How do you grip a patch of mostly greasy side chains spread over helices and loops? Nonpolar surface needs a closely fitting partner, while any backbone polar group that gets covered needs a hydrogen bond to replace water. That is the problem posed by this site on a DUF1569 domain-containing protein from Nonlabens. Every structure and binding outcome discussed here is computed, not measured.

Target sequence: MKSIKDQLKSIATELDKGNLVVASVSKKGTYWHLDHSLRVIEGVLETLITSKPEDFSPRINFWKKIILLTGYIPRGKGKAPKQVVPLPEISKDDLLKRLESIQVLLSKSENTHKKAHFNHPLFKDLNKKQTLRFLRIHTHHHLKIIADINKRAN

Starting 94-residue minibinder: GFKLLGAKFVGIEAAAYFKDDEGNEFLLANFYEDGKYIMKAKIKSKNKTFSFTATSEEELKEAFEKYGLSKESQEFLLQMYREAKEFYKYYLEN

Folding the sequences together gives this model.
């Protein structure tokens, strides 16, 4: 699994390929997966940077340990409701601007306290190390979907 | 407590190996299939090995009684089942 910095380089490369959609792999195109990944990275890094280390309140969660150890997220089975709303228009220029913003946030996040944290909906408070690993796992998951889209599109 | 010694995914099945402070070994597989959240367990306690599959909390509790699991083992397994269920709901349905 690539570092977050190498994942950001991969995202930039995938932007140059244009928006590809292969419904058998994903109902959403490559630009949706890239936009989603960048929004999660940005929002989580902003949260990590602004968190107060003294507020860190972790909970015991055995499933969290499994996910953080394996770095694996199973894909959805395609049982979700049909998409009735057209895909939103996603600008390459907007995604490139977000990539630039994220470089600054990533640098700032590296200088935070070890108990800087992000409150995950399932796992609750993740410390700095766990949060950055979660971002790598989440981004890796979507980059794998994009790789499968690229493979089927050829 | 309970220490995670290994884990992997095989398809949609998450396999995990835990050991408690008394040396009990727990090989657990958790997954979602046909609308059900499933735990398969193989447990080694002292000189006894037993296995079960549970597709609900009710079936899991029935296994607790059938095999006479300790209170600590019951709490661990129930927590693992619930956490796995929440994970699959969150990532497979969203």
């Amino acid at each position: 699994m690539k570092s977050i910095k190498d994942q950001l380089k991969s995202i930039a490369t995938e932007l140059d390929k244009g928006n590809l959609v292969v419904a058998s792999v994903s109902k959403k195109g490559t630009y949706w997966h890239l936009d989603h990944s960048l929004r999660v990275i940005e929002g989580v890094l902003e949260t990590l940077i602004t968190s107060k280390p003294e507020d860190f309140s972790p909970r015991i969660n055995f499933w969290k340990k499994i996910i953080l150890l394996t770095g694996y997220i199973p894909r959805g089975k395609g049982k979700a409701p049909k998409q009735v709303v057209p895909l939103p228009e996603i600008s390459k220029d907007d995604l490139l601007k977000r990539l630039e913003s994220i470089q600054v946030l990533l640098s700032k996040s590296e200088n935070t306290h070890k108990k800087a944290h992000f409150n995950h909906p399932l796992f609750k408070d993740l410390n700095k190390k766990q949060t950055l690993r979660f971002l790598r796992i989440h981004t890796h998951h979507h980059l794998k979907i994009i790789a499968d889209i690229n493979k089927r599109a050829n | 407590g309970f220490k995670l010694l290994g884990a992997k995914f095989v398809g949609i099945e998450a396999a995990a190996y835990f050991k408690d402070d008394e040396g009990n070994e727990f090989l657990l597989a958790n997954f979602y299939e046909d609308g059900k959240y499933i735990m398969k367990a193989k447990i080694k306690s002292k000189n006894k090995t037993f296995s079960f599959t549970a597709t609900s909390e009710e079936e899991l509790k029935e296994a607790f009684e059938k095999y006479g699991l300790s209170k600590e083992s019951q709490e661990f397994l129930l927590q693992m089942y619930r956490e796995a269920k929440e994970f699959y709901k969150y990532y497979l349905e969203n």

The target presents a helical stretch carrying Phe62, Trp63, Ile66 and Ile67, a loop with Tyr72 and Pro74, and another loop with Pro121 and Leu122. The binder meets them with its strands and second helix. All replacements are in the binder, and each mutant is compared with the template, meaning the best design so far.

Against the starting template, the Phe2→Gln + Ala84→Asp + Glu86→Ile mutant loses heavily on predicted affinity. It has no reliable docked arrangement. In the template, Phe2 on the first strand lies against target Phe62, Ala84 on the second helix meets target Trp63, and Glu86 only grazes target Leu122. Putting polar groups against those aromatic rings is a plausible cost, though the replacements cannot be separated.

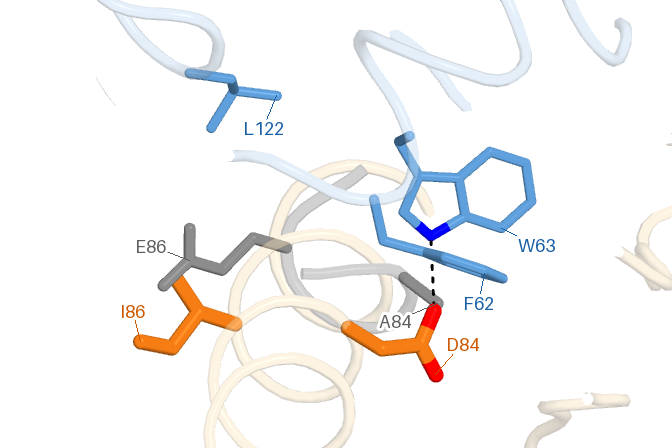
Ala84→Asp and Glu86→Ile near target Phe62, Trp63 and Leu122, with old side chains gray, new ones orange and target residues blue. Here and below, any dashes link polar atoms that lie close in one sampled model; only those that persist from model to model count as bonds in the text.

Applied to this binder, Met80→Val + Leu92→Val is predicted to be beneficial. In the second helix, Met80 reaches target Phe62, Trp63 and Ile66, whereas Val80 keeps Phe62 and makes a backbone hydrogen bond to Trp63. Position 92 trades target Pro74 for glancing contact with Gly76 and Lys77. Shorter side chains may let the helix settle closer, but neither earns the credit alone. This becomes the template.

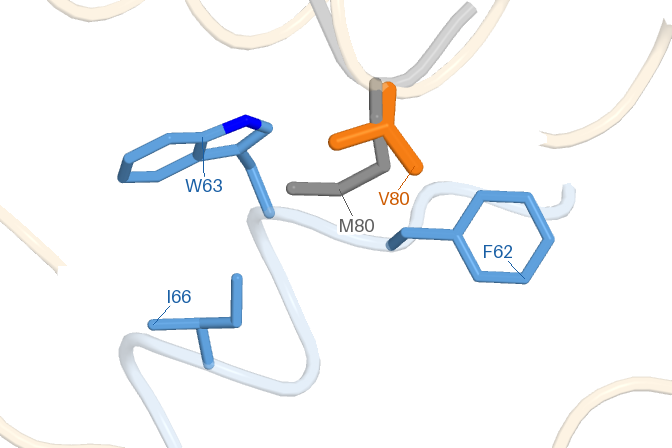
Met80→Val with target Phe62, Trp63 and Ile66.

The predicted verdict on Phe9→Leu + Gln79→Phe + Glu83→Leu is much worsened binding. No dependable complex emerges. Phe9, on the first strand, had covered the target from Trp63 to Pro74. On the helix, Gln79 had hydrogen-bonded to the backbone of target Ile60, and Glu83 to that of Phe62 and Trp63. Nonpolar side chains cannot make those bonds, which may explain the loss.

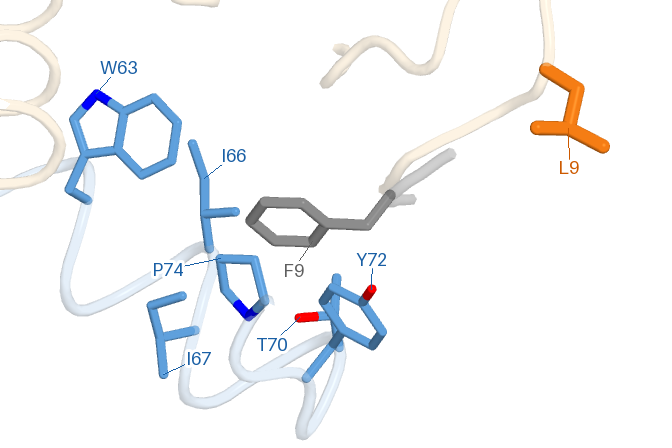
Phe9→Leu, laid onto the template's pose, with target Trp63, Ile66, Ile67, Thr70, Tyr72 and Pro74.

The binder with Lys8→Thr + Ala84→Tyr + Glu86→Trp is a far weaker predicted hit than the template. Positions 8 and 86 still only brush target Thr70 and Leu122. Tyr84 touches target Trp63 as alanine did, but Val80 and Tyr88 lose their interactions with that residue, and Gly11 loses its backbone bond to target Tyr72. I suspect the larger ring crowds Trp63.

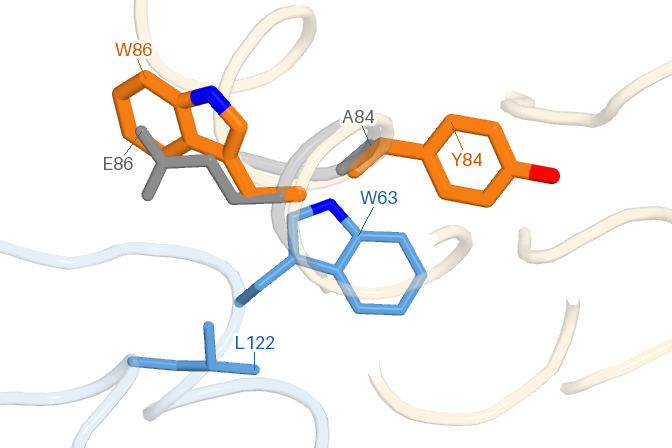
Ala84→Tyr and Glu86→Trp with target Trp63 and Leu122.

Here Phe2→Trp + Glu83→Val + Phe87→Tyr sharply lowers predicted binding. The mutant's placement is too uncertain to read contacts from. Valine removes the carboxylate that bonded to the target backbone, tryptophan adds bulk beside target Phe62, and tyrosine adds a hydroxyl where the helix's Phe87 sat among target Trp63, Ile67, Pro74 and Leu122. Any of these could contribute.

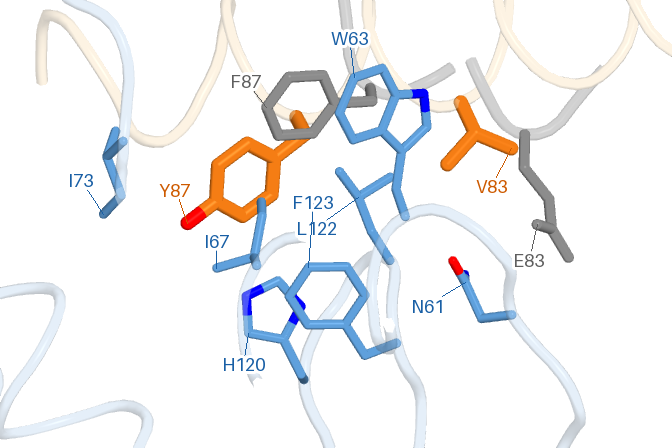
Phe87→Tyr and Glu83→Val with target Asn61, Trp63, Ile67, Ile73, His120, Leu122 and Phe123.

Against the template, Gly11→Asp + Tyr90→Phe loses on modelled affinity. Asp11, in a loop, keeps the backbone bond to target Tyr72 and adds a salt bridge with Lys77. Phe90, on the helix, covers target Pro121 and Leu122 just as tyrosine did. Val80's bond to target Trp63 disappears, but the local contacts do not explain the result.

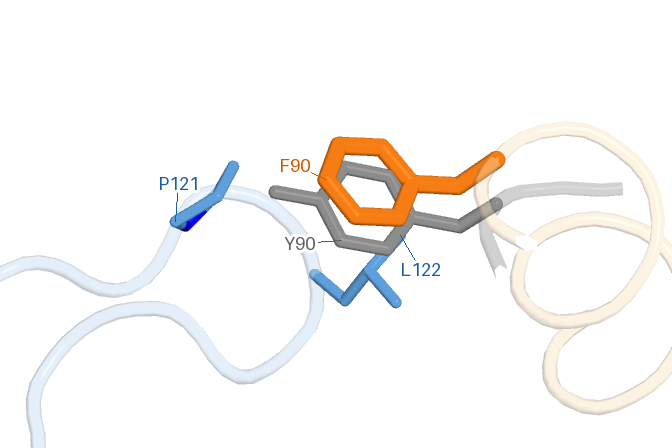
Tyr90→Phe with target Pro121 and Leu122.

Phe2→Tyr + Phe87→Leu is predicted to be detrimental. Tyr2 preserves the contact with target Phe62, while Leu87 holds Trp63 and Leu122 but no longer reaches Ile67 or Pro74. Elsewhere, binder Phe9, Gly11 and Tyr88 lose interactions with target Ile67, Tyr72 and Trp63, respectively. Leucine is hydrophobic, but probably lacks the breadth of a ring for this spot.

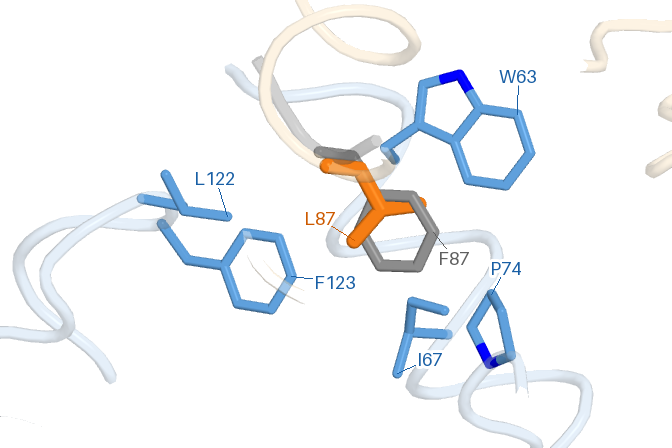
Phe87→Leu with target Trp63, Ile67, Pro74, Leu122 and Phe123.

For Phe9→Leu + Glu83→Lys + Glu93→Ile, the computed verdict is much worsened binding. The prediction settles on no trustworthy complex. Glu93, late in the helix, had no steady target contact, and Leu9 trims a broad nonpolar contact. Lys83 is my main suspect, since it puts a hydrogen-bond donor where the target's backbone NH groups presumably need an acceptor.

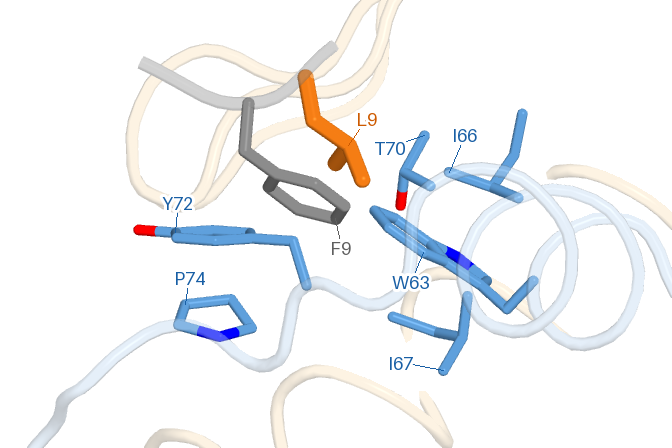
Phe9→Leu with target Trp63, Ile66, Ile67, Thr70, Tyr72 and Pro74.

With Glu83→Val + Glu86→Gln + Asn94→Tyr, the binder is expected to be a far weaker hit. Its position on the target is unresolved. Glu86 and the terminal Asn94 had only skimmed target Leu122 and Lys77, so losing Glu83's bonds to the target backbone is the likeliest cause.

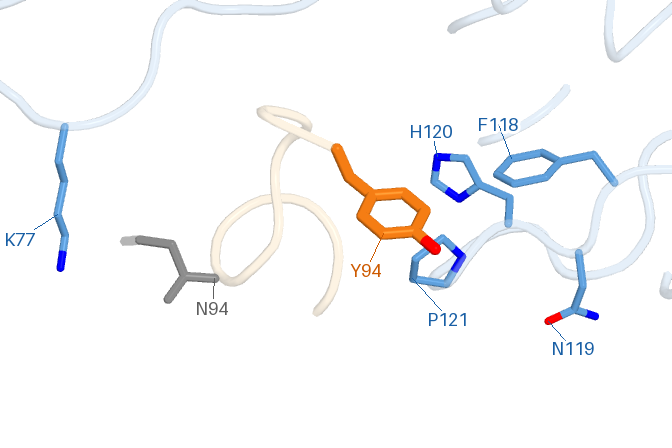
Asn94→Tyr, laid onto the template's pose, with target Lys77, Phe118, Asn119, His120 and Pro121.

Here Ala7→Glu + Glu83→Asn + Glu93→Pro greatly lowers predicted binding. Again there is no credible bound model. Asparagine can hydrogen-bond, but it is shorter than glutamate and uncharged, so it may not serve target Phe62 and Trp63. Meanwhile, Glu7 puts charge where the first strand met target Ile66, and proline may disturb the helix end.

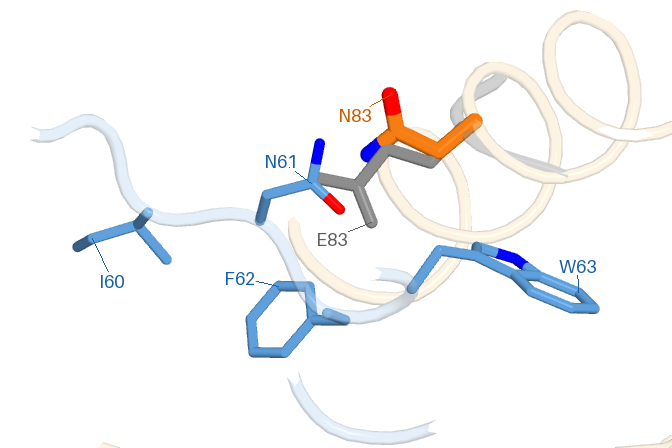
Glu83→Asn, laid onto the template's pose, with target Ile60, Asn61, Phe62 and Trp63.

Against the template, the Phe9→Gln + Ile12→Asn + Ala14→Ile mutant wins on predicted affinity. Gln9 retains only target Tyr72 from phenylalanine's broad footprint, and the loop's Asn12 leaves Pro74 to brush Tyr72. On the second strand, Ile14 keeps alanine's contact with target Trp63 and adds Tyr72. Binder Ala7, Phe87 and Tyr88 gain target Leu69, Phe123 and Pro74, respectively, although the backbone bonds from Gly11 and Val80 go, as does Glu83's nonpolar contact with target Phe62. Moving bulk from position 9 to 14 may improve the fit. All three replacements enter the template.

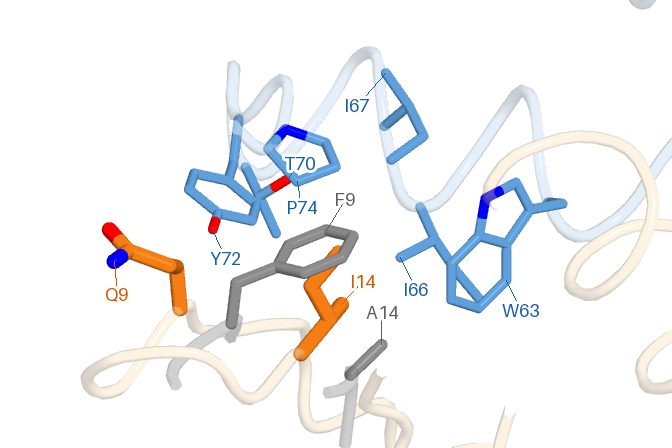
Phe9→Gln and Ala14→Ile with target Trp63, Ile66, Ile67, Thr70, Tyr72 and Pro74.

Applied to the new template, Phe87→Leu + Tyr90→Leu + Tyr91→Asp is predicted to be highly detrimental. Leu87 gives up target Ile73 and Phe123, and Leu90 gives up Pro121. Tyr91 had rested against target Ile73 and hydrogen-bonded to His120, whereas Asp91 makes no steady contact. The binder shifts, and a new salt bridge from its Glu13 to target Lys77 apparently cannot make up for the lost rings.

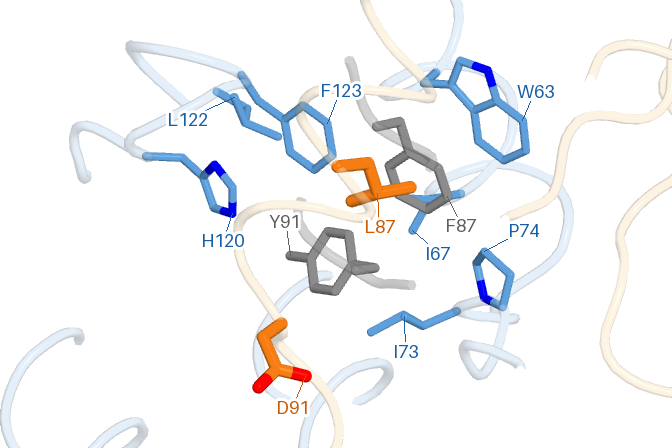
Phe87→Leu and Tyr91→Asp with target Trp63, Ile67, Ile73, Pro74, His120, Leu122 and Phe123.

The modelled verdict on Phe87→Gln + Tyr90→His is much worsened binding. Gln87 keeps target Leu122 and Phe123 but releases Trp63, Ile67, Ile73 and Pro74. His90 keeps only target Leu122, and Tyr91's bond to target His120 is lost. These more polar side chains seem poorly suited to joining the target's hydrophobic patches, even with Gly11's backbone bond restored.

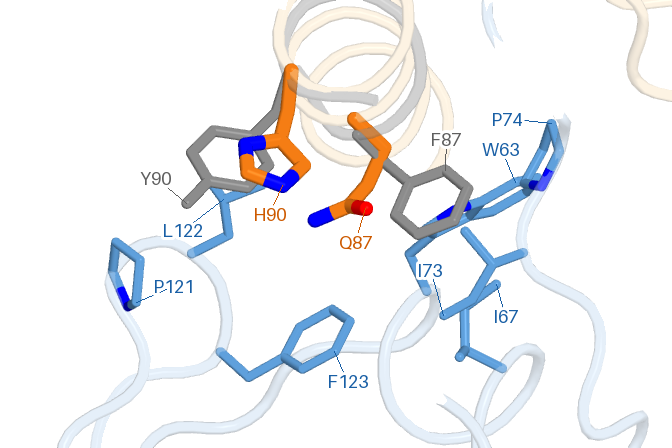
Phe87→Gln and Tyr90→His with target Trp63, Ile67, Ile73, Pro74, Pro121, Leu122 and Phe123.

The binder with Gly11→Met + Gln79→Met is predicted to be a comparable hit to the template. Met11, like glycine, only grazes target Tyr72. Met79 loses the bond to target Ile60 but stays against Phe62, and binder Ile14, Glu83 and Tyr91 gain nonpolar contacts. Gln79's bond therefore looks dispensable, or at least replaceable by packing. The template stays unchanged.

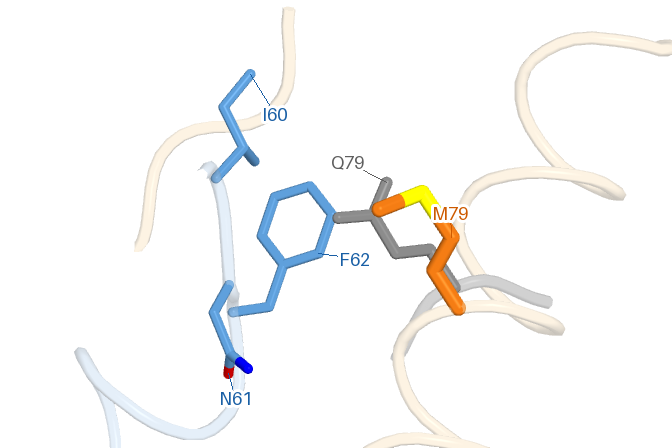
Gln79→Met with target Ile60, Asn61 and Phe62.

Here Glu33→Asp + Glu86→Tyr + Phe87→Lys steeply lowers expected binding. Position 33, on the third strand, has no steady target contact either way. Tyr86 engages target Leu122 more fully than glutamate did, and Asn12 gains a bond to the backbone of target Arg75. But Lys87 retains only target Trp63, and a flexible, charged chain is probably a poor substitute for the ring.

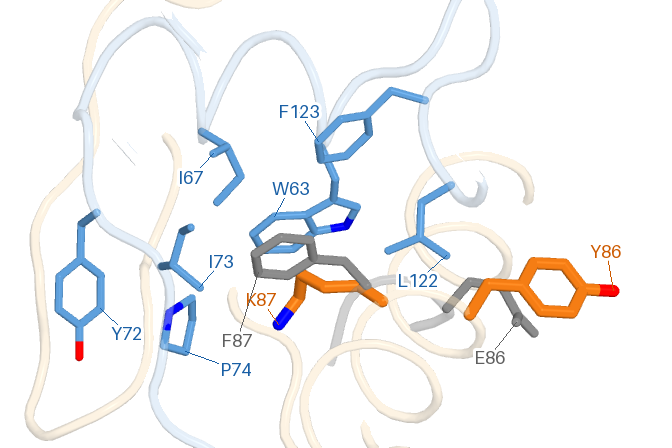
Phe87→Lys and Glu86→Tyr with target Trp63, Ile67, Tyr72, Ile73, Pro74, Leu122 and Phe123.

Against the template, Ala7→Met + Asn12→Val + Ala84→Met loses badly on computed affinity. It yields no convincing docked structure. Asn12 had been marginal, but the alanines already touched target Leu69 and Trp63, respectively. Where a methyl group is enough to reach the target, methionine may simply push the surfaces apart.

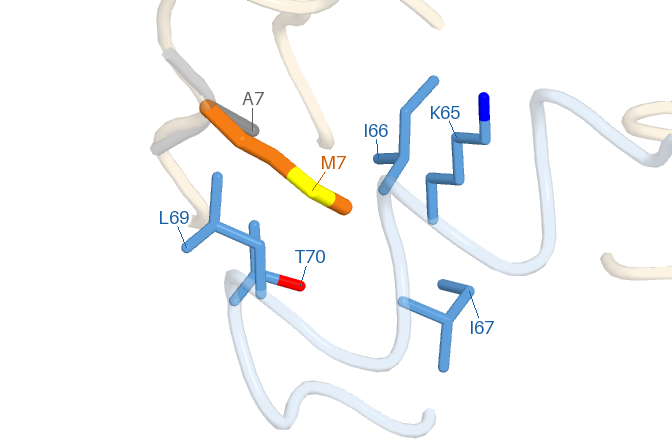
Ala7→Met, laid onto the template's pose, with target Lys65, Ile66, Ile67, Leu69 and Thr70.

Ala84→Leu + Tyr88→Ile is predicted to be detrimental to binding. Leu84 still meets target Trp63, but Ile88, a helical turn along, keeps only Pro74 where tyrosine also reached Trp63. Binder Ala7, Gln79 and Tyr91 lose interactions with target Leu69, Ile60 and Ile73, despite gains elsewhere. A small side chain followed by an aromatic one seems to cradle the target tryptophan better.

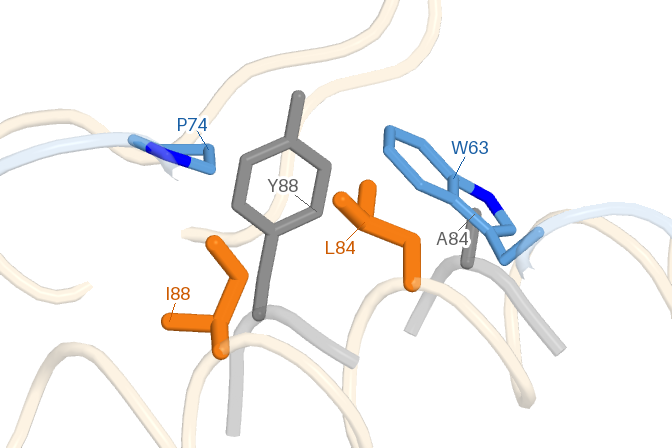
Tyr88→Ile and Ala84→Leu with target Trp63 and Pro74.

For Tyr90→Val + Tyr91→Asp, the predicted verdict is worsened binding. Val90 keeps target Leu122 but loses Pro121. Asp91 touches target Pro81 in place of tyrosine's contact with Ile73 and bond to His120. With Phe87 intact, this suggests that one or both tyrosines contribute in their own right.

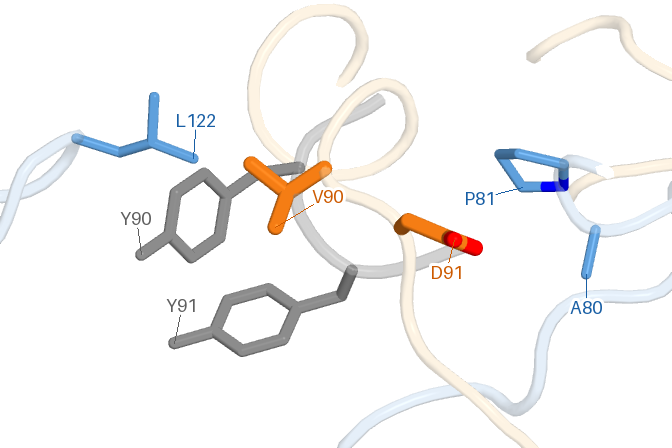
Tyr91→Asp and Tyr90→Val, with the old binder laid onto the new pose, and target Ala80, Pro81 and Leu122.

The best design overall carries Phe9→Gln + Ile12→Asn + Ala14→Ile + Met80→Val + Leu92→Val. It is predicted to bind far better than the start, and its interface is modelled with confidence.

Final sequence: GFKLLGAKQVGNEIAAYFKDDEGNEFLLANFYEDGKYIMKAKIKSKNKTFSFTATSEEELKEAFEKYGLSKESQEFLLQVYREAKEFYKYYVEN

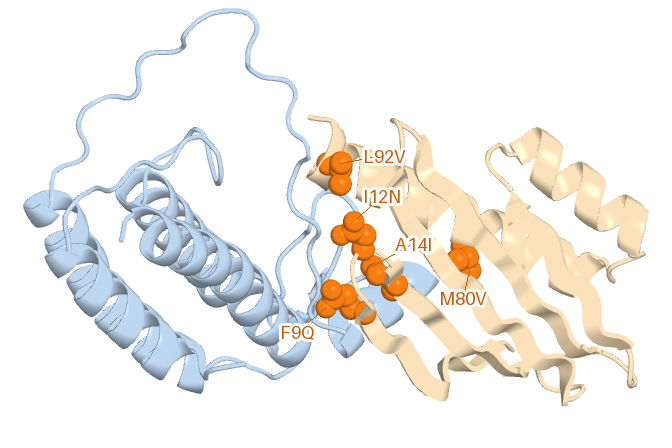
The final complex, with the target pale blue, the binder pale orange and side chains that differ from the start as orange spheres.

So what does this target want? The predictions favor a close-fitting nonpolar surround for its Phe62 and Trp63, with binder Glu83 bonding to their backbone. Binder Phe2, Phe18, Phe76 and Val80 meet the phenylalanine, while Ile14, Ala84, Phe87 and Tyr88 meet the tryptophan. Phe87 also bridges the target's helix and loops, and Tyr90 and Tyr91 extend the interface to target Pro121, Leu122, Ile73 and His120. On the strands, Leu4, Ala7 and Ala16 cover the target's Ile66 and Leu69 patch, and Gln9 with Ile14 suits its Tyr72. Position 79 can take glutamine or methionine.

The predictions argue against replacing Glu83, putting bulk or charge at binder positions 7 and 84, swapping out Phe87, or shrinking the tyrosines at 88, 90 and 91. Added salt bridges to target Lys77 bring no net predicted gain in these mutants. Since every mutant combines replacements, these preferences are inferences, best supported where they recur, at binder positions 83, 84 and 87.